The starting design was a 124-residue nanobody directed at a tail assembly chaperone from Comamonadaceae. All structures and binding effects described here were computed, and none was measured.

Target sequence: MAQKLKINAKPTFSAPVVLRLAADNGEVQDVPFTAIFRRVKGSEANAMQAQLEARQLKDSELLDKVLAGWEGLEAEDGTPFHFTPENRAAAREDWPTFEAAIVFAYFKHQDAAVVKN

Starting nanobody: DVQLVESGGGLVQPGGSLRLSCAASGFISILGQMGWFRQAPGKEREFIGAINLLSGFIYYAVSEKGRFTISRDNSKNTLYLQMNSLRPEDTAVYYCAAEVEFYGVMRPEDVDYWGQGTLVTVSS

Predicted structure:
């Protein structure tokens, strides 16, 4: 019977994201923020990565499972762009690369959430 | 290290079609995206479109009008640019580009690896 390692692990982890979005004139601007992700078991993370690579999982579906929040995004009026389903869907519609960049940040930083030998 | 080699450029008449290829070799597992740029004489390099190599998501420059299509050979590390309804203003050197990160729209200053370019000339 396998024992469980005693650790002080947080249920989430943070990762920096720098979005590059095309403005109205086609100029690409940097939009930095922090994404907050849920920790998942290593087998689950590996399965999602394989499903994504096999095109059996969409970026949005992966984020439904692991994206828990964001900090540092602003609305046009300078107030926080709140982490809500409505704002996430609007950003996805307006900026085709928005969710793909967050997914990439997830896997780039998943060492903080998933132990890998 | 990563090497990108374009091919398929040449002379084509207006209204014609051409397919460019970009073969990637070396340590390609580190790449986050690959894409196409072009540079007409006297102009800056212009982004055309790219593919996210993790999920296969394809996206194009805001200015792209639907005449160009990006695709990838699933097993061969080859990126394609299908160009249809070619016009004289499409005359340019076409470059394959790769970036180890995916933060969004590709810019020339963000590119980690460039190909040598392949010349496309559209003339009557």
């Amino acid at each position: 019977m396998a024992q469980k390692l005693k650790i002080n692990a947080k249920p989430t982890f943070s990762a920096p994201v720098v979005l590059r979005l095309a403005a109205d004139n086609g100029e690409v601007q940097d939009v930095p923020f922090t994404a907050i992700f849920r920790r998942v078991k290593g087998s689950e993370a590996n399965a999602m990565q394989a499903q994504l690579e096999a095109r059996q999982l969409k970026d949005s579906e992966l984020l439904d499972k692991v994206l828990a929040g964001w900090e540092g995004l602003e609305a046009e009026d300078g107030t926080p762009f709140h982490f809500t389903p409505e704002n996430r869907a609007a950003a996805r519609e307006d900026w085709p690369t928005f969710e793909a960049a967050i997914v990439f940040a997830y896997f780039k930083h998943q060492d903080a959430a998933v132990v890998k030998n | 290290d990563v090497q990108l080699v374009e091919s398929g450029g040449g002379l084509v008449q207006p209204g014609g079609s051409l397919r460019l290829s970009c073969a990637a070799s070396g340590f390609i597992s580190i790449l986050g995206q690959m894409g196409w740029f072009r540079q007409a004489p006297g102009k800056e390099r212009e982004f055309i479109g790219a593919i996210n190599l993790l999920s296969g998501f394809i996206y194009y420059a805001v200015s792209e009008k639907g005449r160009f299509t990006i695709s990838r050979d699933n097993s061969k590390n080859t990126l394609y640019l299908q160009m249809n309804s070619l016009r004289p203003e499409d005359t340019a050197v076409y470059y394959c580009a790769a970036e180890v990160e995916f933060y969004g729209v590709m810019r020339p200053e963000d590119v980690d690896y460039w190909g040598q370019g392949t010349l496309v000339t559209v003339s009557s």

Residues are numbered sequentially along each chain, not by an antibody scheme.

The nanobody sat on the target through CDR2 and CDR3. In CDR3, Tyr103 and Val105 made backbone hydrogen bonds with Arg20 on a target strand, while Glu99 and Asp110 formed salt bridges with the same arginine. The nanobody's Glu101 and Phe102 lay against a target helix, and CDR2 rested on helical and loop residues through Leu54, Ser55, Phe57 and Tyr59. Each mutant was built on the best design so far, called the template, and compared with it.

## Mutant 1: I30S+V105Y

Ile30 in CDR1 had no steady contact with the target. Val105 in CDR3 bonded to the backbone of target Arg20 and touched target Val28. Predicted affinity increased, and the double mutant became the template.

Ser30 also lacked a lasting contact. Tyr105 kept a backbone hydrogen bond to target Arg20 and packed against target Ala22, Val28 and Thr97. The wider reach of the aromatic ring is the likelier explanation, although neither mutation was tested alone.

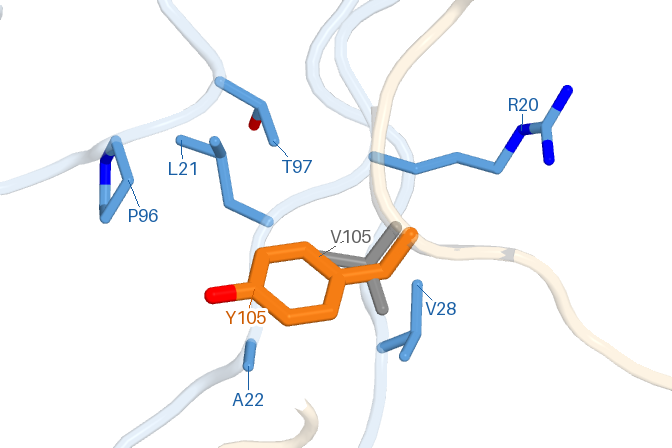
V105Y is shown with the old side chain in gray, the new one in orange, and target residues including Arg20, Ala22, Val28 and Thr97 in blue. Only one of the repeated predictions is pictured each time, with dashes for its possible hydrogen bonds; some don't hold up in repeat predictions, and the text doesn't count them.

## Mutant 2: F102W

Phe102 in CDR3 lay on a helical patch formed by target Thr97, Ala100, Ala101 and Phe104. With tryptophan there, the modelled interaction got much weaker, so the template was kept.

The mutant could not be placed on the target with confidence. Small alanines let a ring come close to a helix, and the larger indole may not have fitted that space.

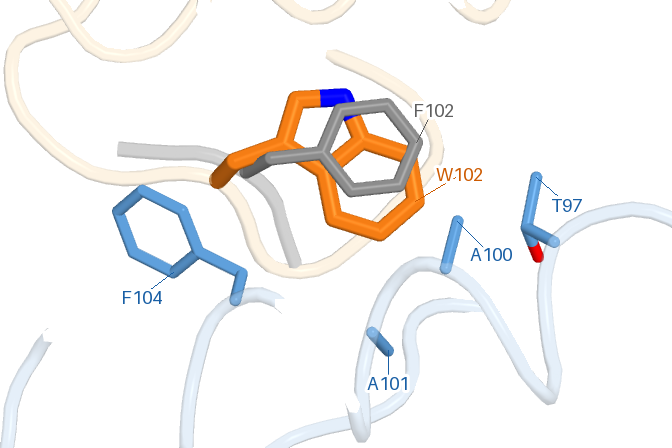
F102W is shown with target Thr97, Ala100, Ala101 and Phe104.

## Mutant 3: F102V

The nanobody's Phe102, on the same helical patch, was next changed to valine. This brought a large predicted loss, and phenylalanine stayed.

No reliable binding geometry emerged. Valine is hydrophobic but short and branched near the backbone, so it probably could not cover the surface that the ring had.

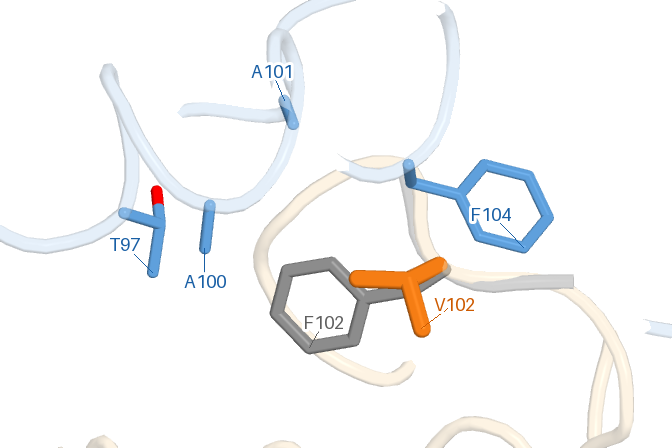
F102V is shown beside target Thr97, Ala100, Ala101 and Phe104.

## Mutant 4: L54W

Leu54 in CDR2 nestled among target Gln49, Leu52, Glu53 and Phe107. Tryptophan was computed to be strongly unfavorable and was not carried forward.

Trp54 made a backbone hydrogen bond to target Gln49 and touched target Phe104 and Phe107, but no longer Leu52 or Glu53. The nanobody's Tyr105 also lost its contact with target Val28. The bulky ring may have nudged the nanobody enough to disturb packing elsewhere.

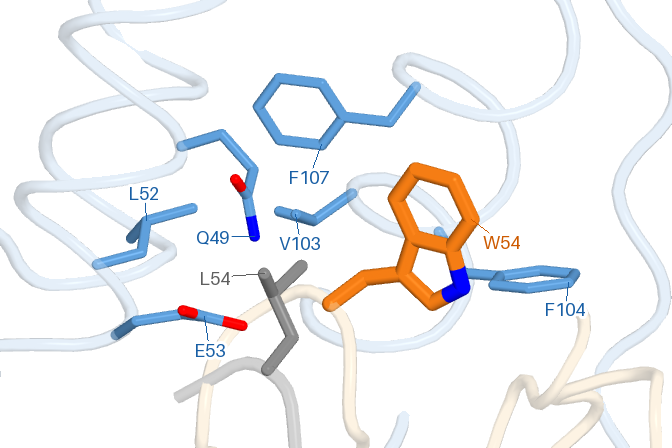
L54W is shown among target Gln49, Leu52, Glu53, Phe104 and Phe107.

## Mutant 5: G104E

Gly104 in CDR3 only grazed target Arg20 and Thr97. Replacing it with glutamate sharply decreased predicted affinity, and the template was unchanged.

The mutant's position on the target was uncertain. An acid near an arginine can look attractive, but this glycine sat between two residues whose backbones bonded to the target strand. The loop may need a conformation that glycine adopts easily, or may have no room for a side chain.

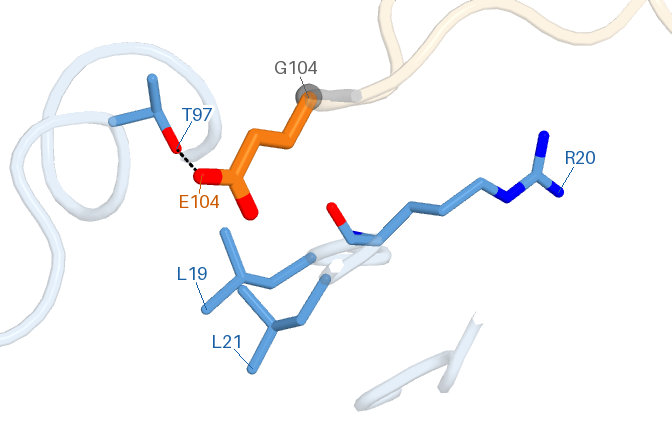
G104E is shown with target Leu19, Arg20, Leu21 and Thr97.

## Mutant 6: F57V

Phe57 in CDR2 leaned on target Pro96 and Thr97. Valine was predicted to strengthen binding, and F57V joined the template.

Val57 touched target Ala100 instead, and the nanobody's Tyr105 gained a contact with target Leu21. The smaller side chain plausibly let both loops settle more comfortably. A residue can make contacts and still be larger than its site prefers.

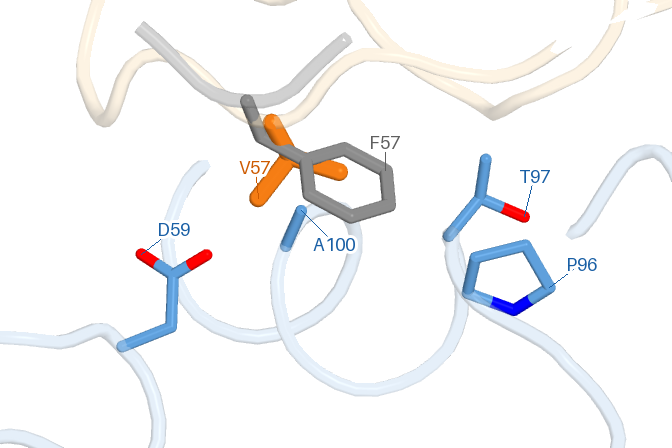
F57V is shown with target Asp59, Pro96, Thr97 and Ala100.

## Mutant 7: R107K

Arg107 in CDR3 formed a salt bridge with target Asp30 and lay against target Val28 and the like-charged Arg20. The modelled interaction got weaker with lysine, so arginine was retained.

Lys107 had the same partners, but the nanobody's Tyr105 and Asp110 lost their packing against target Leu21 and Arg20, respectively. Arginine's flat guanidinium group may organize this region in a way that charge alone does not.

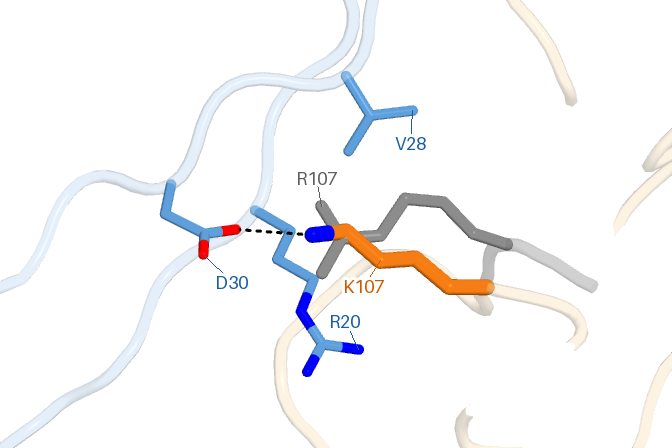
R107K is shown with target Arg20, Val28 and Asp30.

## Mutant 8: V100K+R107K

Val100 in CDR3 only brushed target Phe104, while the nanobody's Arg107 bridged to target Asp30. Changing both to lysine gave a predicted loss, and neither was kept.

Lys100 remained marginal, and Lys107 preserved the arginine's contacts. Elsewhere in CDR3, Tyr103 lost a hydrogen bond to target Lys108, and Tyr105 lost touch with target Leu21. R107K had been unfavorable alone, so it could account for this result.

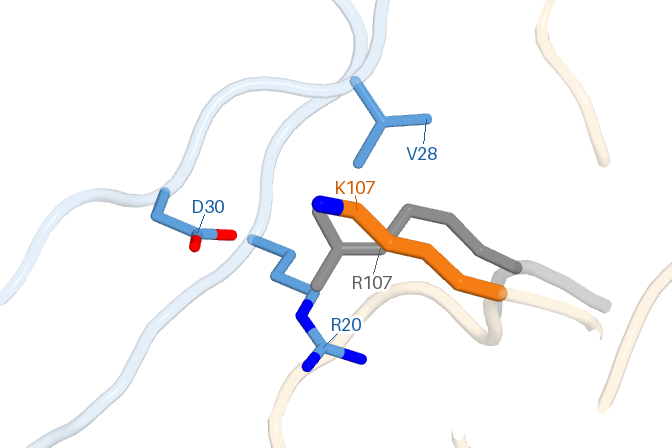
The R107K mutation of this pair is shown with target Arg20, Val28 and Asp30.

## Mutant 9: L54F+Y105E

Leu54 in CDR2 contacted target Leu52, Glu53 and Phe107, with a backbone hydrogen bond to target Arg55. Tyr105 in CDR3 bonded to target Arg20 and covered it along with Leu21, Ala22 and Val28. Together the mutations were predicted to weaken binding greatly, and the template stood.

No dependable pose was found. Glutamate probably sacrificed the ring's packing and put a charge on a largely nonpolar patch, while phenylalanine may have crowded the leucine's site. Their effects could not be separated.

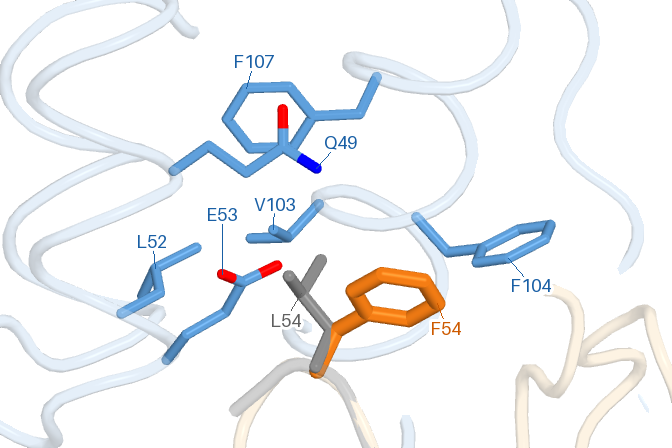
L54F is overlaid on the template's pose, near target Gln49, Leu52, Glu53 and Phe107.

## Mutant 10: V100K

The nanobody's Val100, at the fringe of target Phe104, was now mutated alone. Predicted affinity was essentially unchanged, and the template kept valine.

Lys100 hardly reached the target either, although the nanobody's Arg107 stopped packing against target Arg20. This suggests that the position contributed little, and that R107K was mainly responsible for the predicted loss in mutant 8.

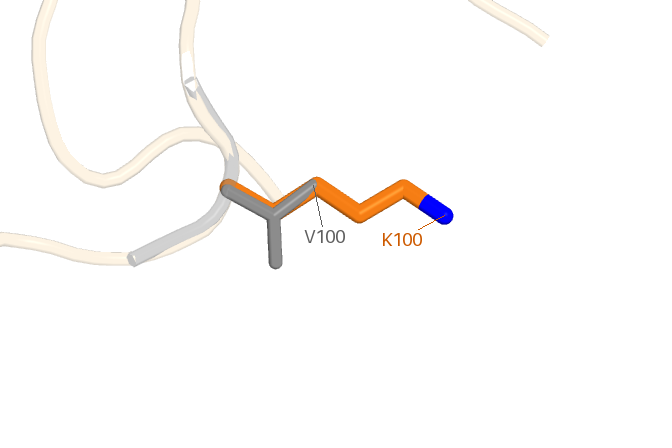
V100K is shown with no target residue close enough to be drawn.

## Mutant 11: Y103D+Y105F

Tyr103 in CDR3 lay on target Val18 and Arg20, paired with the Arg20 backbone and hydrogen-bonded to target Lys108. Nearby, the nanobody's Tyr105 covered target Arg20, Leu21, Ala22 and Val28. The pair of mutations was computed to be highly unfavorable and was dropped.

The complex could not be modelled with confidence. Y105F removed only a hydroxyl, whereas Y103D traded a whole ring for a short acid. That makes Y103D the more likely cause, though it was not isolated.

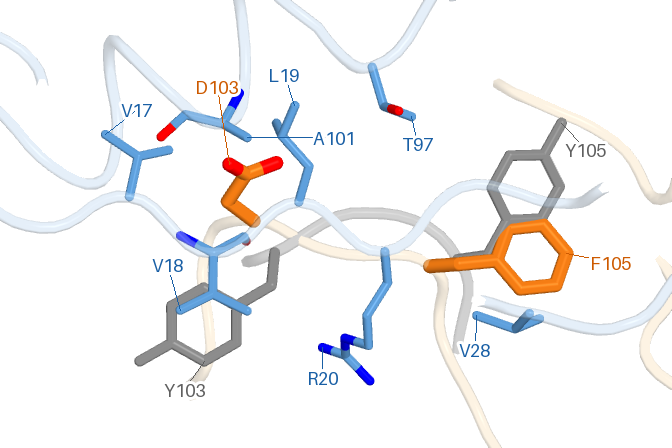
Y103D+Y105F is overlaid on the template's pose, near target Val18, Arg20, Val28 and Thr97.

## Mutant 12: F102M

Methionine replaced the nanobody's Phe102, which covered target Thr97, Ala100, Ala101 and Phe104. Predicted affinity decreased steeply, and the template was retained.

There was no trustworthy pose from which to read contacts. Methionine is close to phenylalanine in size but flexible. Taken with tryptophan and valine, it suggests that this patch selects for the shape of a phenyl ring as well as for hydrophobicity.

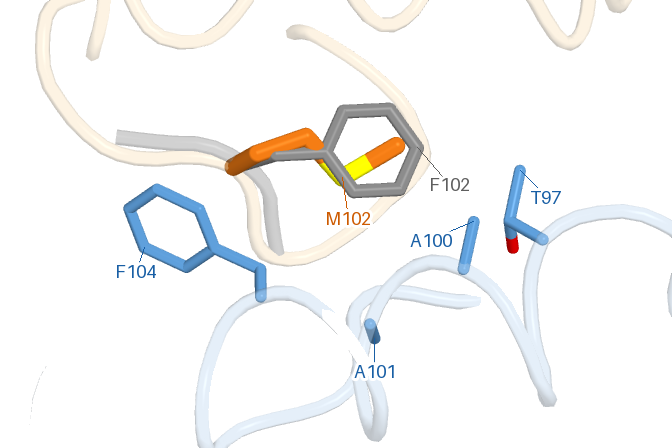
F102M is shown against target Thr97, Ala100, Ala101 and Phe104.

## Mutant 13: N52S

Asn52 in CDR2 made only a glancing contact with target Ala100. Serine produced a predicted gain and entered the template.

Ser52 merely skimmed target Arg55. In CDR3, Tyr105 lost its backbone-to-backbone bond with target Arg20 while keeping another hydrogen bond to it, and Arg107 no longer packed against that residue. These contacts do not explain the gain.

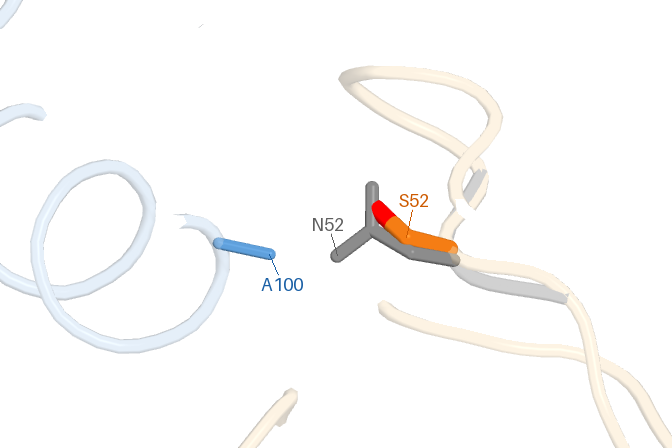
N52S is shown with target Ala100.

## Mutant 14: F27T+S55H

Phe27 in CDR1 had no persistent target contact, and Ser55 in CDR2 by now hydrogen-bonded to target Asp59. The modelled interaction became far weaker with these mutations, and both were discarded.

Thr27 stayed out of the interface. His55 pressed against target Asp59, Ala100 and Val103 and bonded to the Ala100 backbone, but the hydrogen bond to Asp59 was gone. The ring may have been too bulky, although an effect of F27T on the shape of CDR1 cannot be excluded.

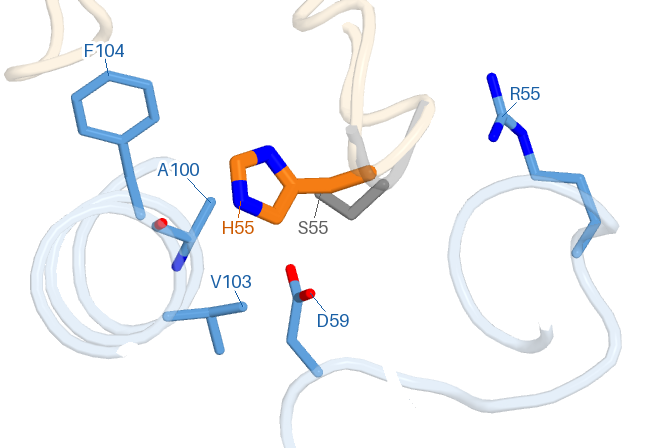
S55H is shown with target Arg55, Asp59, Ala100, Val103 and Phe104.

## Mutant 15: S29T+Y59R

Ser29 in CDR1 lacked a steady contact, while Tyr59 in CDR2 rested on target Thr97. The result was a large predicted loss, leaving the template as it was.

Thr29 gained no stable contact. The nanobody's Arg59 formed a salt bridge with target Asp59 and touched target Ala100, but the pose shifted. In CDR3, Glu101 lost its packing against target Phe104, and Tyr103 its bond to target Lys108. The new salt bridge may have drawn the nanobody away from better contacts, though Y59R was not tested alone.

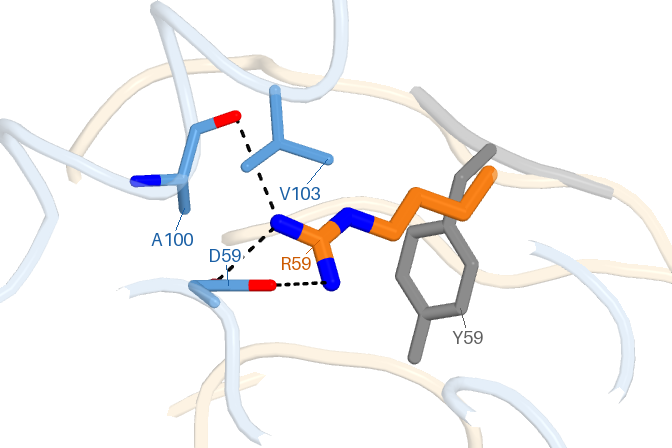
Y59R is shown with target Asp59, Ala100 and Val103, with the template overlaid on the mutant's pose.

## Mutant 16: E101M+F102V

Glu101 in CDR3 touched target Phe104 and formed a salt bridge with target Lys108, while its neighbor Phe102 lay on the same helix. The combination was predicted to weaken binding severely and was not adopted.

The mutant had no well-defined placement. Methionine could not keep the salt bridge, but F102V alone had already caused a large predicted loss, so the effect of E101M remained unknown.

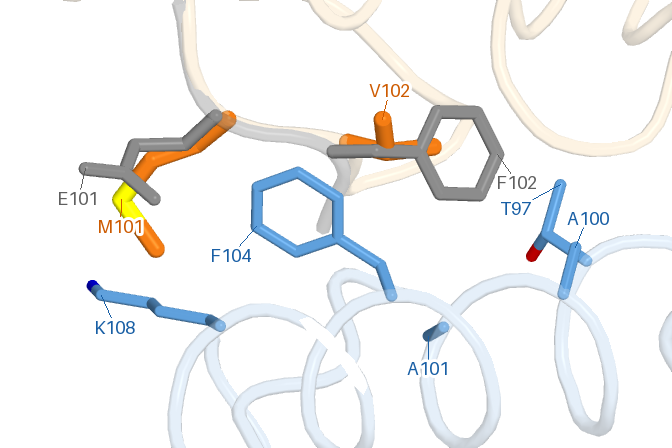
E101M+F102V is overlaid on the template's pose, with target Thr97, Ala100, Ala101, Phe104 and Lys108.

## The resulting design

The best design was I30S+N52S+F57V+V105Y. Its predicted affinity was far higher than that of the starting nanobody, and its interface was modelled with confidence.

Final nanobody: DVQLVESGGGLVQPGGSLRLSCAASGFISSLGQMGWFRQAPGKEREFIGAISLLSGVIYYAVSEKGRFTISRDNSKNTLYLQMNSLRPEDTAVYYCAAEVEFYGYMRPEDVDYWGQGTLVTVSS

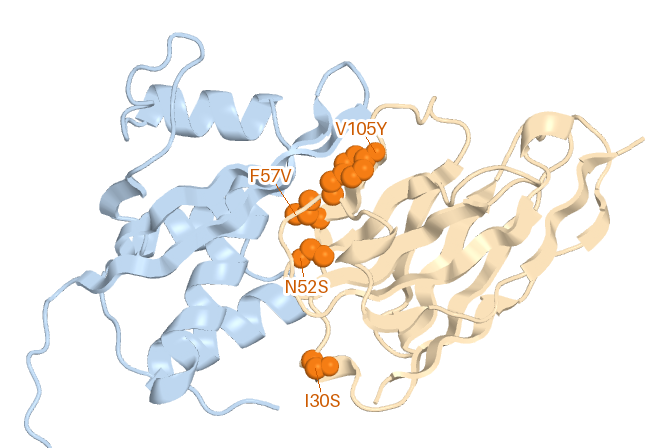
The final complex is shown with the target in pale blue, the nanobody in pale orange, and the side chains that differ from the start as orange spheres.

Against this target, the predictions favor a CDR3 that spans strand and helix. It should carry Phe102 on the alanine-rich helical patch, followed by Tyr103, Gly104 and Tyr105, which supply packing and backbone hydrogen bonds around target Arg20. Charged nanobody residues surround this core: Glu99 and Asp110 pair with target Arg20, Glu101 with target Lys108, and Arg107 with target Asp30. Of these, only Arg107 was varied alone, and it was preferred over lysine.

In CDR2, the predictions favor modest side chains, with serine at 52, leucine at 54 and valine at 57. Less directly, they support keeping Ser55 and Tyr59. They argue against replacing Phe102 or Gly104, adding bulk at 54 or 55, and putting acids in place of the CDR3 tyrosines, although some of that evidence comes from paired mutations. They also caution against gaining a new contact at the cost of those CDR3 already makes.